# Mutating a minibinder against a YdhG-like domain-containing protein

The target, a YdhG-like domain-containing protein: MFTKKGDAAVLAKLRAMPAPYDGIGERLHAIIRENAPGLEPVVRWGLPFYVGGGEDVCYIKPGDTYVAFGFGETVNPAFEEGASMHPIVWNVTALDAETEARIAALVAKAVA

The starting 92-residue minibinder: SEEERIARKVRRAYYLIIMGTKEQRRAFLRSLSEEERGRVIRGLVILIARLQEGEEEVSDEAVLRNAEEIAQEYFGLSAEQSRALLERVLGR

The target's site combines loop residues (Met1 to Lys4, Trp45, Gly46, Glu73, Val89), strand residues (Val43, Arg44, Leu47, Tyr59, Lys61, Ala68) and a helical Lys13. The binder faces it with helices 1, 3 and 4. All structures and outcomes here are computed, not measured.

Each mutant changes two binder residues in the running best, initially the starting design, and is compared with it.

## Y14A/A62K

Is the binder with Y14A/A62K predicted to be weaker or stronger? Weaker.

The binder's Tyr14, in helix 1, hydrogen-bonds to the backbone of the target's Trp45, which an alanine side chain cannot do. Ala62, in helix 4, only grazes the target's Met1. The mutant cannot be placed reliably, so the lost bond is only a plausible cause.

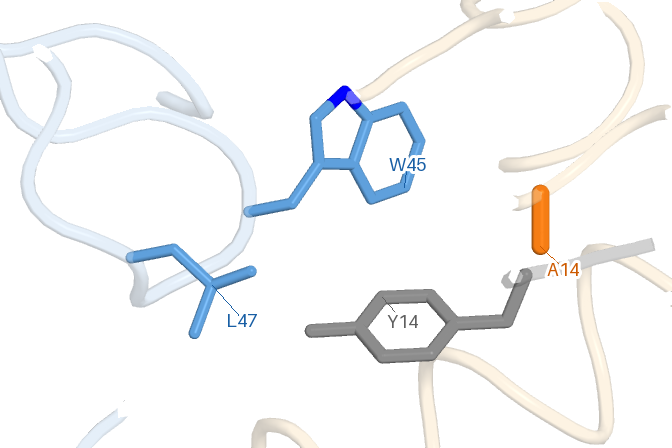
Y14A near the target's Trp45 and Leu47, with the old side chain gray, the new one orange and target residues blue. In every panel, a dashed line is a polar contact in that particular model; the text goes by what most predictions agree on, which may be fewer bonds.

## I18F/V45Y

Does I18F/V45Y help or hurt predicted binding? It hurts.

In helix 1, Ile18 rests against the target's Leu47 and Tyr59, while the binder's Val45, in helix 3, just brushes the target's Phe2. Both become bulkier aromatics. Crowding is possible, but no dependable model of the complex emerges to show it.

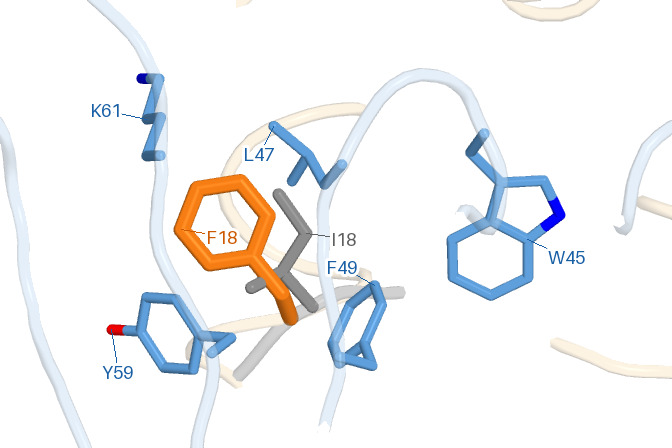
I18F with the target's Trp45, Leu47, Phe49, Tyr59 and Lys61.

## I48V/Y74L

Would I48V/Y74L be a gain or a loss for modelled binding? Neither one.

Valine at position 48, in helix 3, touches the target's Phe2 and Trp45 just as isoleucine does. Leucine at 74, in helix 4, takes over tyrosine's contact with Trp45. Smaller nonpolar side chains apparently suffice here, and the starting design stays.

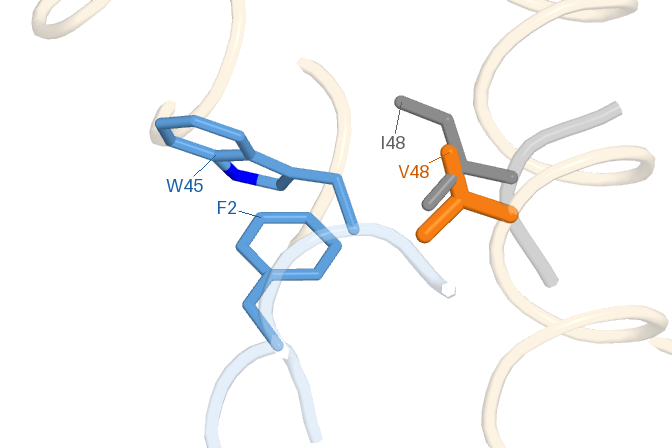
I48V beside the target's Phe2 and Trp45.

## L51I/Y74M

What is the expected affinity change for L51I/Y74M? A decrease.

The backbone of the binder's Leu51, in helix 3, hydrogen-bonds to the target's Lys13. Isoleucine branches closer to the backbone and might disturb that geometry, while methionine replaces the ring lying against the target's Trp45 with a flexible chain. The mutant's placement is uncertain, leaving either explanation open.

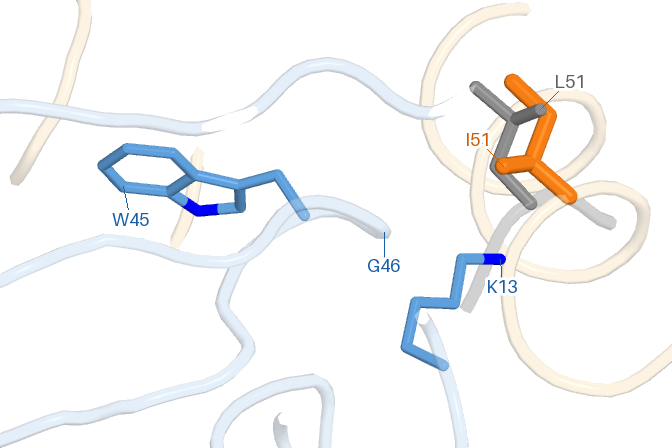
L51I near the target's Lys13, Trp45 and Gly46.

## I17L/A67G

Does I17L/A67G make a weaker or a stronger binder in the model? A much stronger one.

Leu17, in helix 1, lies against the target's Trp45, as Ile17 does. Position 67, in helix 4, has no lasting target contact as either alanine or glycine. Leucine may fit the indole ring better, but the unchanged contacts do not explain the gain. Both mutations enter the running best.

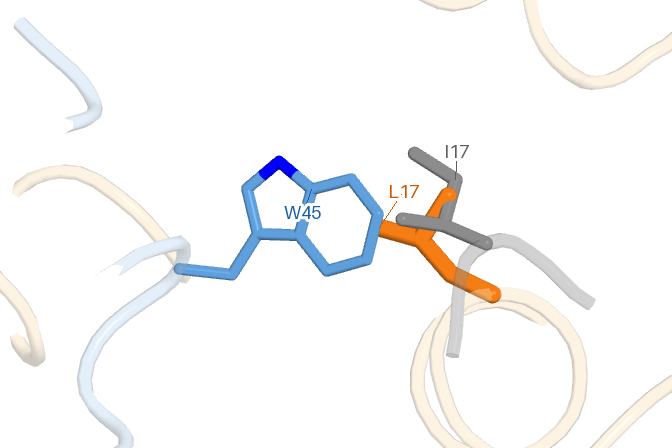
I17L beside the target's Trp45.

## Y14F/V45N

Is Y14F/V45N expected to help or hurt? It hurts badly.

Phenylalanine keeps the ring of the binder's Tyr14 but lacks its hydroxyl, the likely link to the target's Trp45 backbone. The binder's Val45, now without steady target contact, turns polar. No trustworthy binding mode results. The hydroxyl may matter, though asparagine could also unsettle helix 3.

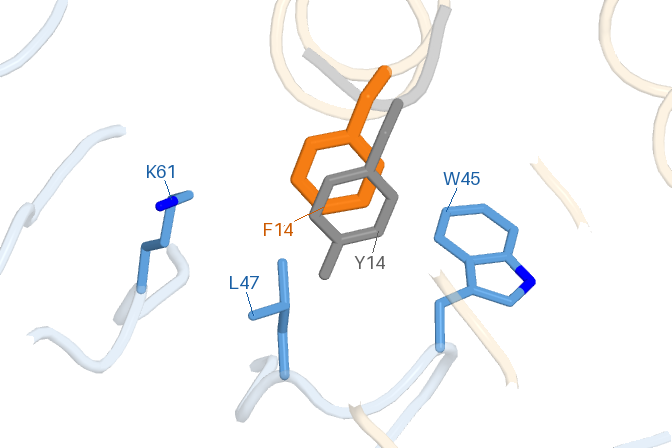
Y14F near the target's Trp45, Leu47 and Lys61.

## Y14H/Q52S

Would Y14H/Q52S bring a gain or a loss in predicted binding? A large loss.

The binder's Gln52, in helix 3, touches the target's Phe2 and Val43 and hydrogen-bonds to the backbone of Val43, Trp45 and Gly46. Serine and histidine can both form hydrogen bonds, but each is shorter than the residue it replaces and may fail to reach. The model cannot settle on a complex.

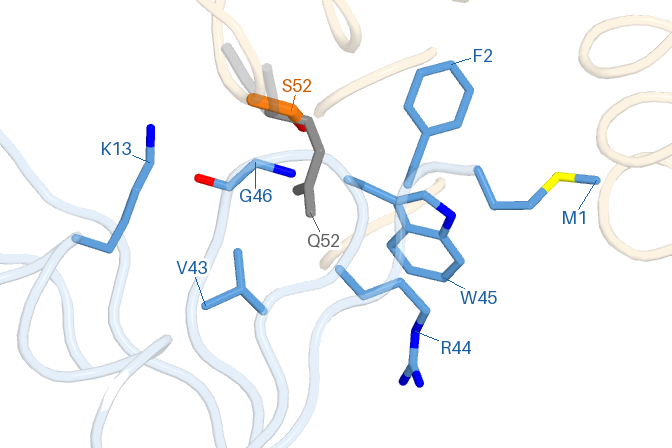
Q52S with the target's Phe2, Val43, Trp45 and Gly46.

## L17V/Q52D

How is affinity expected to change with L17V/Q52D? It falls.

Val17 still meets the target's Trp45, but Asp52 loses glutamine's hydrogen bonds and merely skims the target's Lys4 and Lys13. Aspartate is shorter and has no amide to donate a bond. The binder shifts, bringing its Tyr14 and Leu44 against Trp45 and its Glu69 against Phe2, evidently without making up the difference.

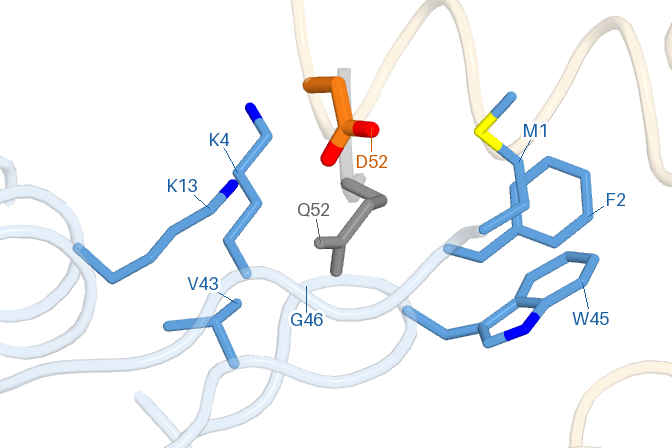
Q52D among the target's Lys4, Lys13, Val43, Trp45 and Gly46.

## Y14M/N66D

Weaker or stronger, by prediction: the binder with Y14M/N66D? Much weaker.

Met14 loses tyrosine's hydrogen bond and only brushes the target's Trp45 and Leu47. In helix 4, Asp66 keeps asparagine's contact with the target's Phe2 but not with Met1. The binder's Gln52 now leans on Trp45, having lost its bond to that residue's backbone and its hold on Val43. This suggests that the polar anchors support one another.

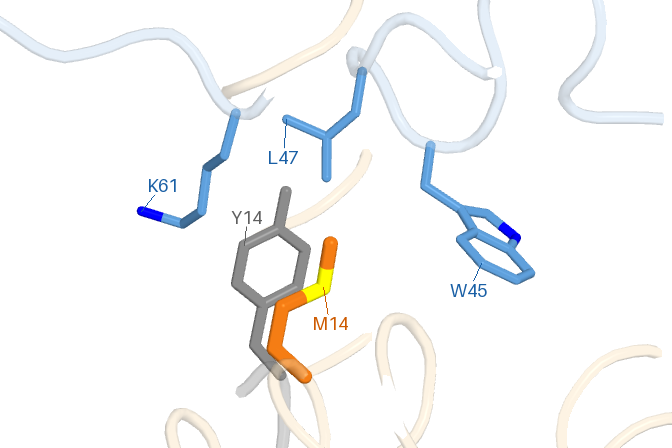
Y14M near the target's Trp45, Leu47 and Lys61.

## L17A/N66L

Does L17A/N66L help or hurt in the calculation? It hurts.

Ala17 still touches the target's Trp45, and the binder's Tyr14, Ile18 and Ile70 close in on that ring, perhaps filling vacated space. Leu66 reaches the target's Phe2 but not Met1. The binder's Gln52 loses its Phe2 contact and its Trp45 backbone bond, for which extra nonpolar contact seems a poor substitute.

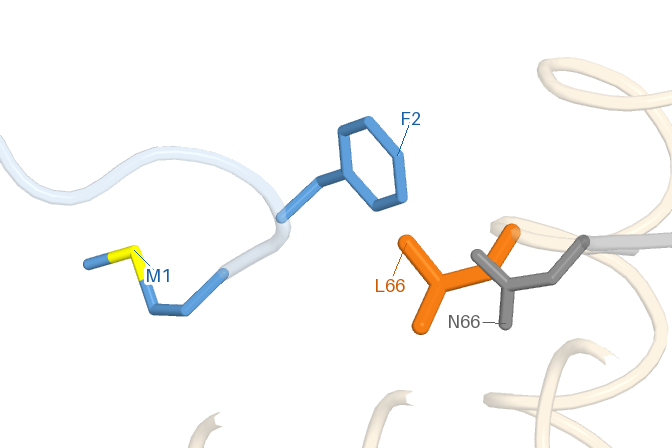
N66L beside the target's Met1 and Phe2.

## R11E/L85I

Is R11E/L85I a gain or a loss for computed binding? A gain.

Neither position 11, in helix 1, nor position 85, in helix 5, touches the target steadily before or after, so contacts offer no explanation. The charge reversal might suit the site's lysines and arginine, or the binder's own fold might benefit. Both mutations join the running best.

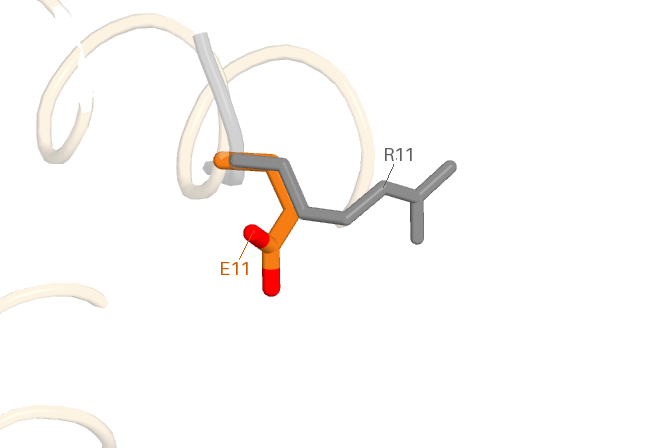
R11E, with no target residue close enough to be drawn.

## I18L/Q52I

What affinity change is predicted for I18L/Q52I? A large decrease.

In the running best, Ile18 nestles against the target's Leu47, Tyr59 and Lys61, and leucine alters its shape. Isoleucine at 52 has no side-chain atoms that can hydrogen-bond to the target's backbone. That is a likely cost, although the mutant has no reliable placement to confirm it.

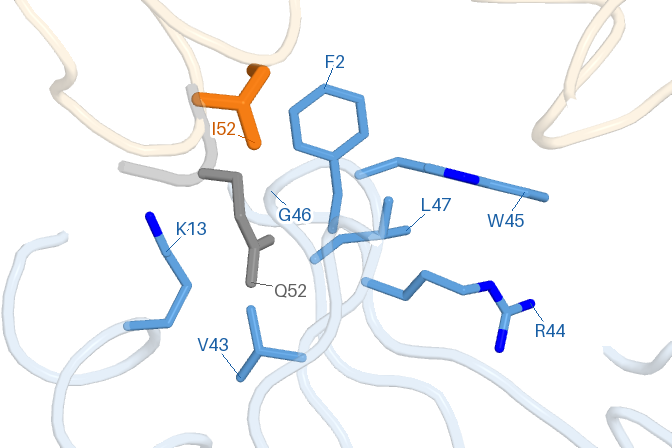
Q52I, with the mutant laid onto the earlier design's pose, near the target's Phe2, Val43, Trp45 and Gly46.

## R65K/I70M

Should the binder with R65K/I70M be weaker or stronger? Weaker, the model predicts.

Both positions lie in helix 4. Residue 65 stays positive and makes no steady target contact. Ile70 grazes the target's Phe2, whereas the longer Met70 settles against Met1. Elsewhere, the binder's Met19 loses touch with the target's Lys61, so one edge of the interface may gain at the other's expense.

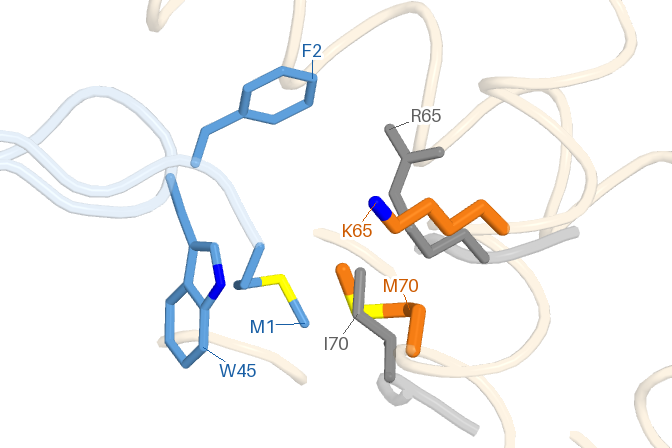
I70M and R65K with the target's Met1, Phe2 and Trp45.

## L17I/L51E

Would L17I/L51E help or hurt modelled affinity? It would hurt greatly.

Position 17, against the target's Trp45, reverts to isoleucine. Glutamate at 51 might seem a natural partner for the target's Lys13, but the existing bond comes from the binder's backbone, and leucine's side chain may be needed for nonpolar packing. With no dependable complex, the two effects cannot be separated.

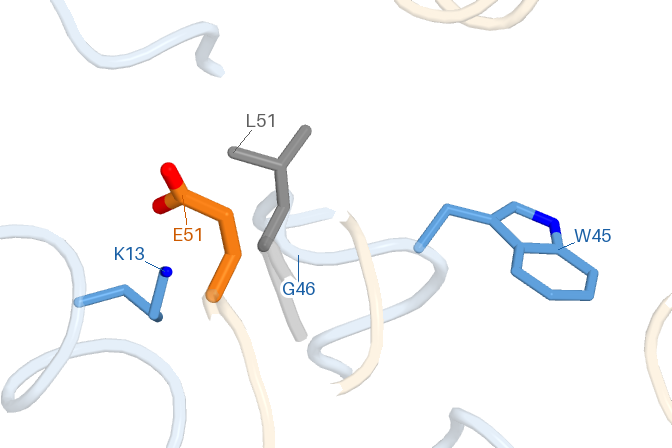
L51E near the target's Lys13, Trp45 and Gly46.

## A49F/R65L

Is a gain or a loss expected from A49F/R65L? A large loss.

In helix 3, the binder's Ala49 already touches the target's Phe2, and phenylalanine finds no further partner. Leu65, like arginine, has no lasting target contact. The binder's Ile18 also parts from the target's Tyr59, suggesting that the larger ring may wedge the surfaces apart.

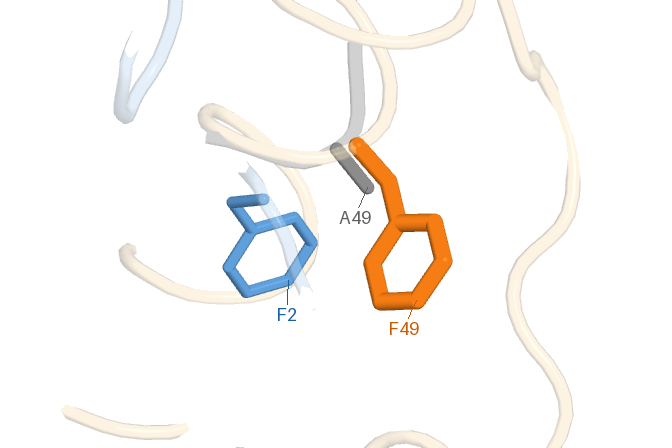
A49F beside the target's Phe2.

## V58P/N66Y

What is the expected affinity change with V58P/N66Y? An increase.

In the running best, Asn66 touches only the target's Phe2, while Tyr66 covers both Met1 and Phe2. A broad ring plausibly suits this nonpolar pair better than aspartate or leucine, which miss Met1. Position 58 makes no steady target contact either way, but proline may stiffen its loop and share the credit. Both mutations are carried forward.

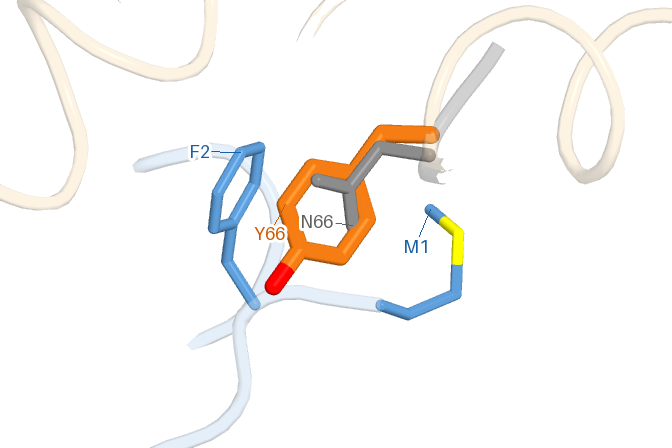
N66Y beside the target's Met1 and Phe2.

## I18F/I48T

Weaker or stronger in the prediction: the binder with I18F/I48T? Far weaker.

Phenylalanine again replaces the isoleucine facing the target's Leu47, Tyr59 and Lys61, and again the complex is uncertain. Threonine at 48 resembles the tolerated valine in shape, but would bring a hydroxyl to the target's Phe2 and Trp45 rings. Either excess bulk or misplaced polarity could be responsible.

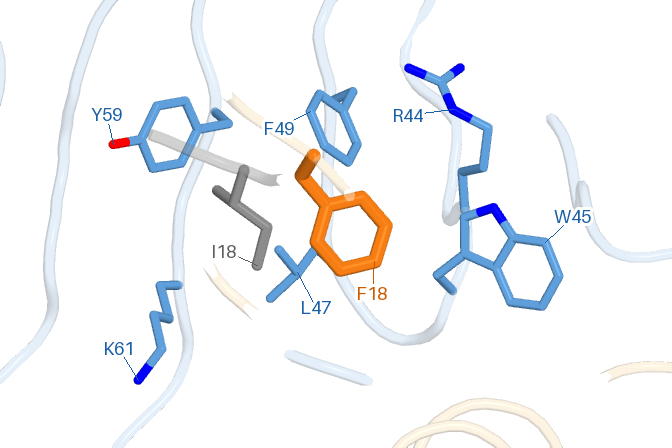
I18F among the target's Trp45, Leu47, Phe49, Tyr59 and Lys61.

## I18V/Q52L

Does I18V/Q52L help or hurt computed binding? It hurts severely.

Valine shortens the side chain facing the target's Leu47, Tyr59 and Lys61. Gln52 now touches the target's Phe2, Val43, Arg44 and Gly46, and leucine offers similar bulk without the amide that bonds to the target's backbone. No convincing arrangement is found, consistent with a need for that amide.

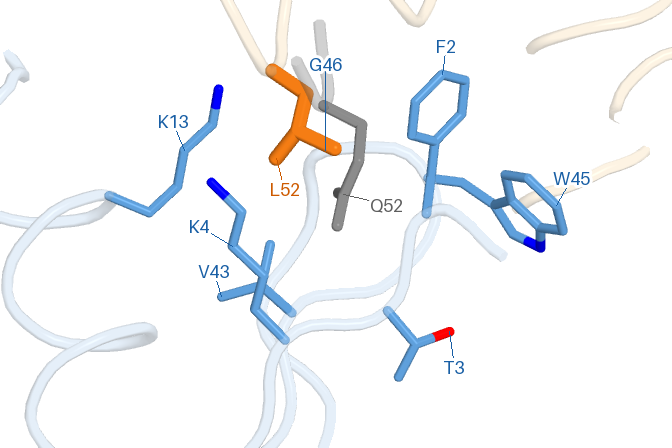
Q52L near the target's Phe2, Val43, Trp45 and Gly46.

## L17V/I48E

Would L17V/I48E be a predicted gain or loss? A large loss.

Val17 still touches the target's Trp45, and Glu48 both Phe2 and Trp45, but burying a carboxylate against aromatic rings is probably costly. The binder's Tyr14, Leu44 and Leu51 gather on Trp45, while its Ile18 and Met19 leave the target's Lys61 and its Gln52 no longer rests on Gly46.

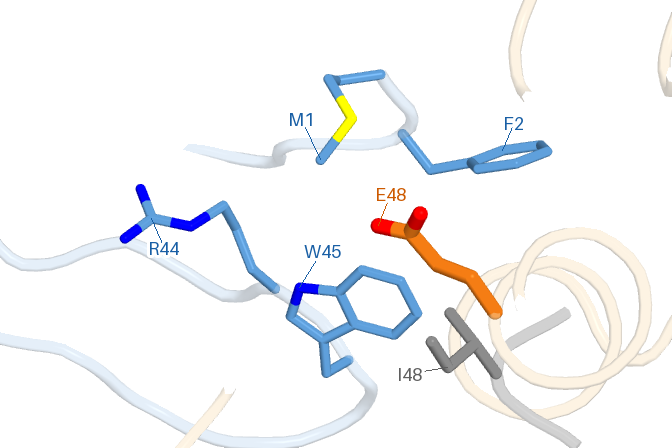
I48E with the target's Met1, Phe2, Arg44 and Trp45.

## What this target wants

The best design carries R11E/I17L/V58P/N66Y/A67G/L85I. It is predicted to bind far better than the start, with a confidently modelled interface.

Its sequence: SEEERIARKVERAYYLLIMGTKEQRRAFLRSLSEEERGRVIRGLVILIARLQEGEEEPSDEAVLRYGEEIAQEYFGLSAEQSRAILERVLGR

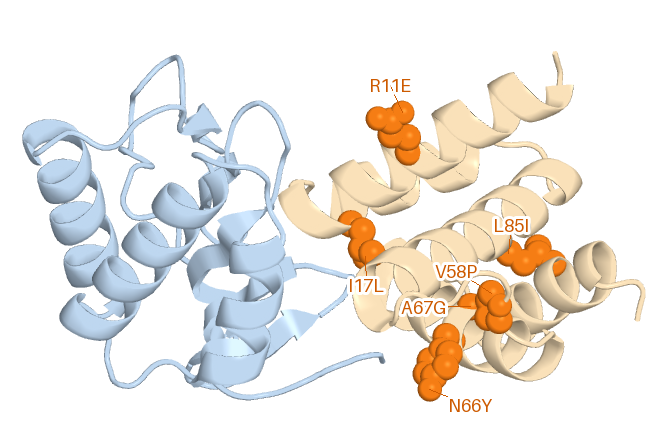
The whole final complex, with the target pale blue, the binder pale orange and side chains that differ from the start as orange spheres.

The predictions favor long polar side chains that reach the target's backbone: Gln52 for Val43, Trp45 and Gly46, and Tyr14 for Trp45. Every mutant replacing either fares worse, though each carries a second mutation.

Around these anchors, they favor nonpolar cover. The binder's Leu17, Ile48 and Tyr74 surround the target's Trp45, with Val48 and Leu74 tolerated together. Ile48 and Tyr66 cover the target's Phe2, and Tyr66 also reaches Met1. Ile18 fits against Leu47, Tyr59 and Lys61, with the binder's Met19 also on Lys61.

Polar contacts complete the modelled rim. The binder's Glu53 forms a salt bridge with the target's Lys4, and its Leu51 backbone bonds to Lys13. The target's Glu73 meets the binder's Thr21, the Lys22 backbone and, through a salt bridge, Arg25.

With the caution that all mutations come in pairs, the predictions favor avoiding shorter or nonpolar replacements at binder positions 14 and 52, smaller residues at 17, reshaping at 18 or 51, polarity at 48 and bulk at 49.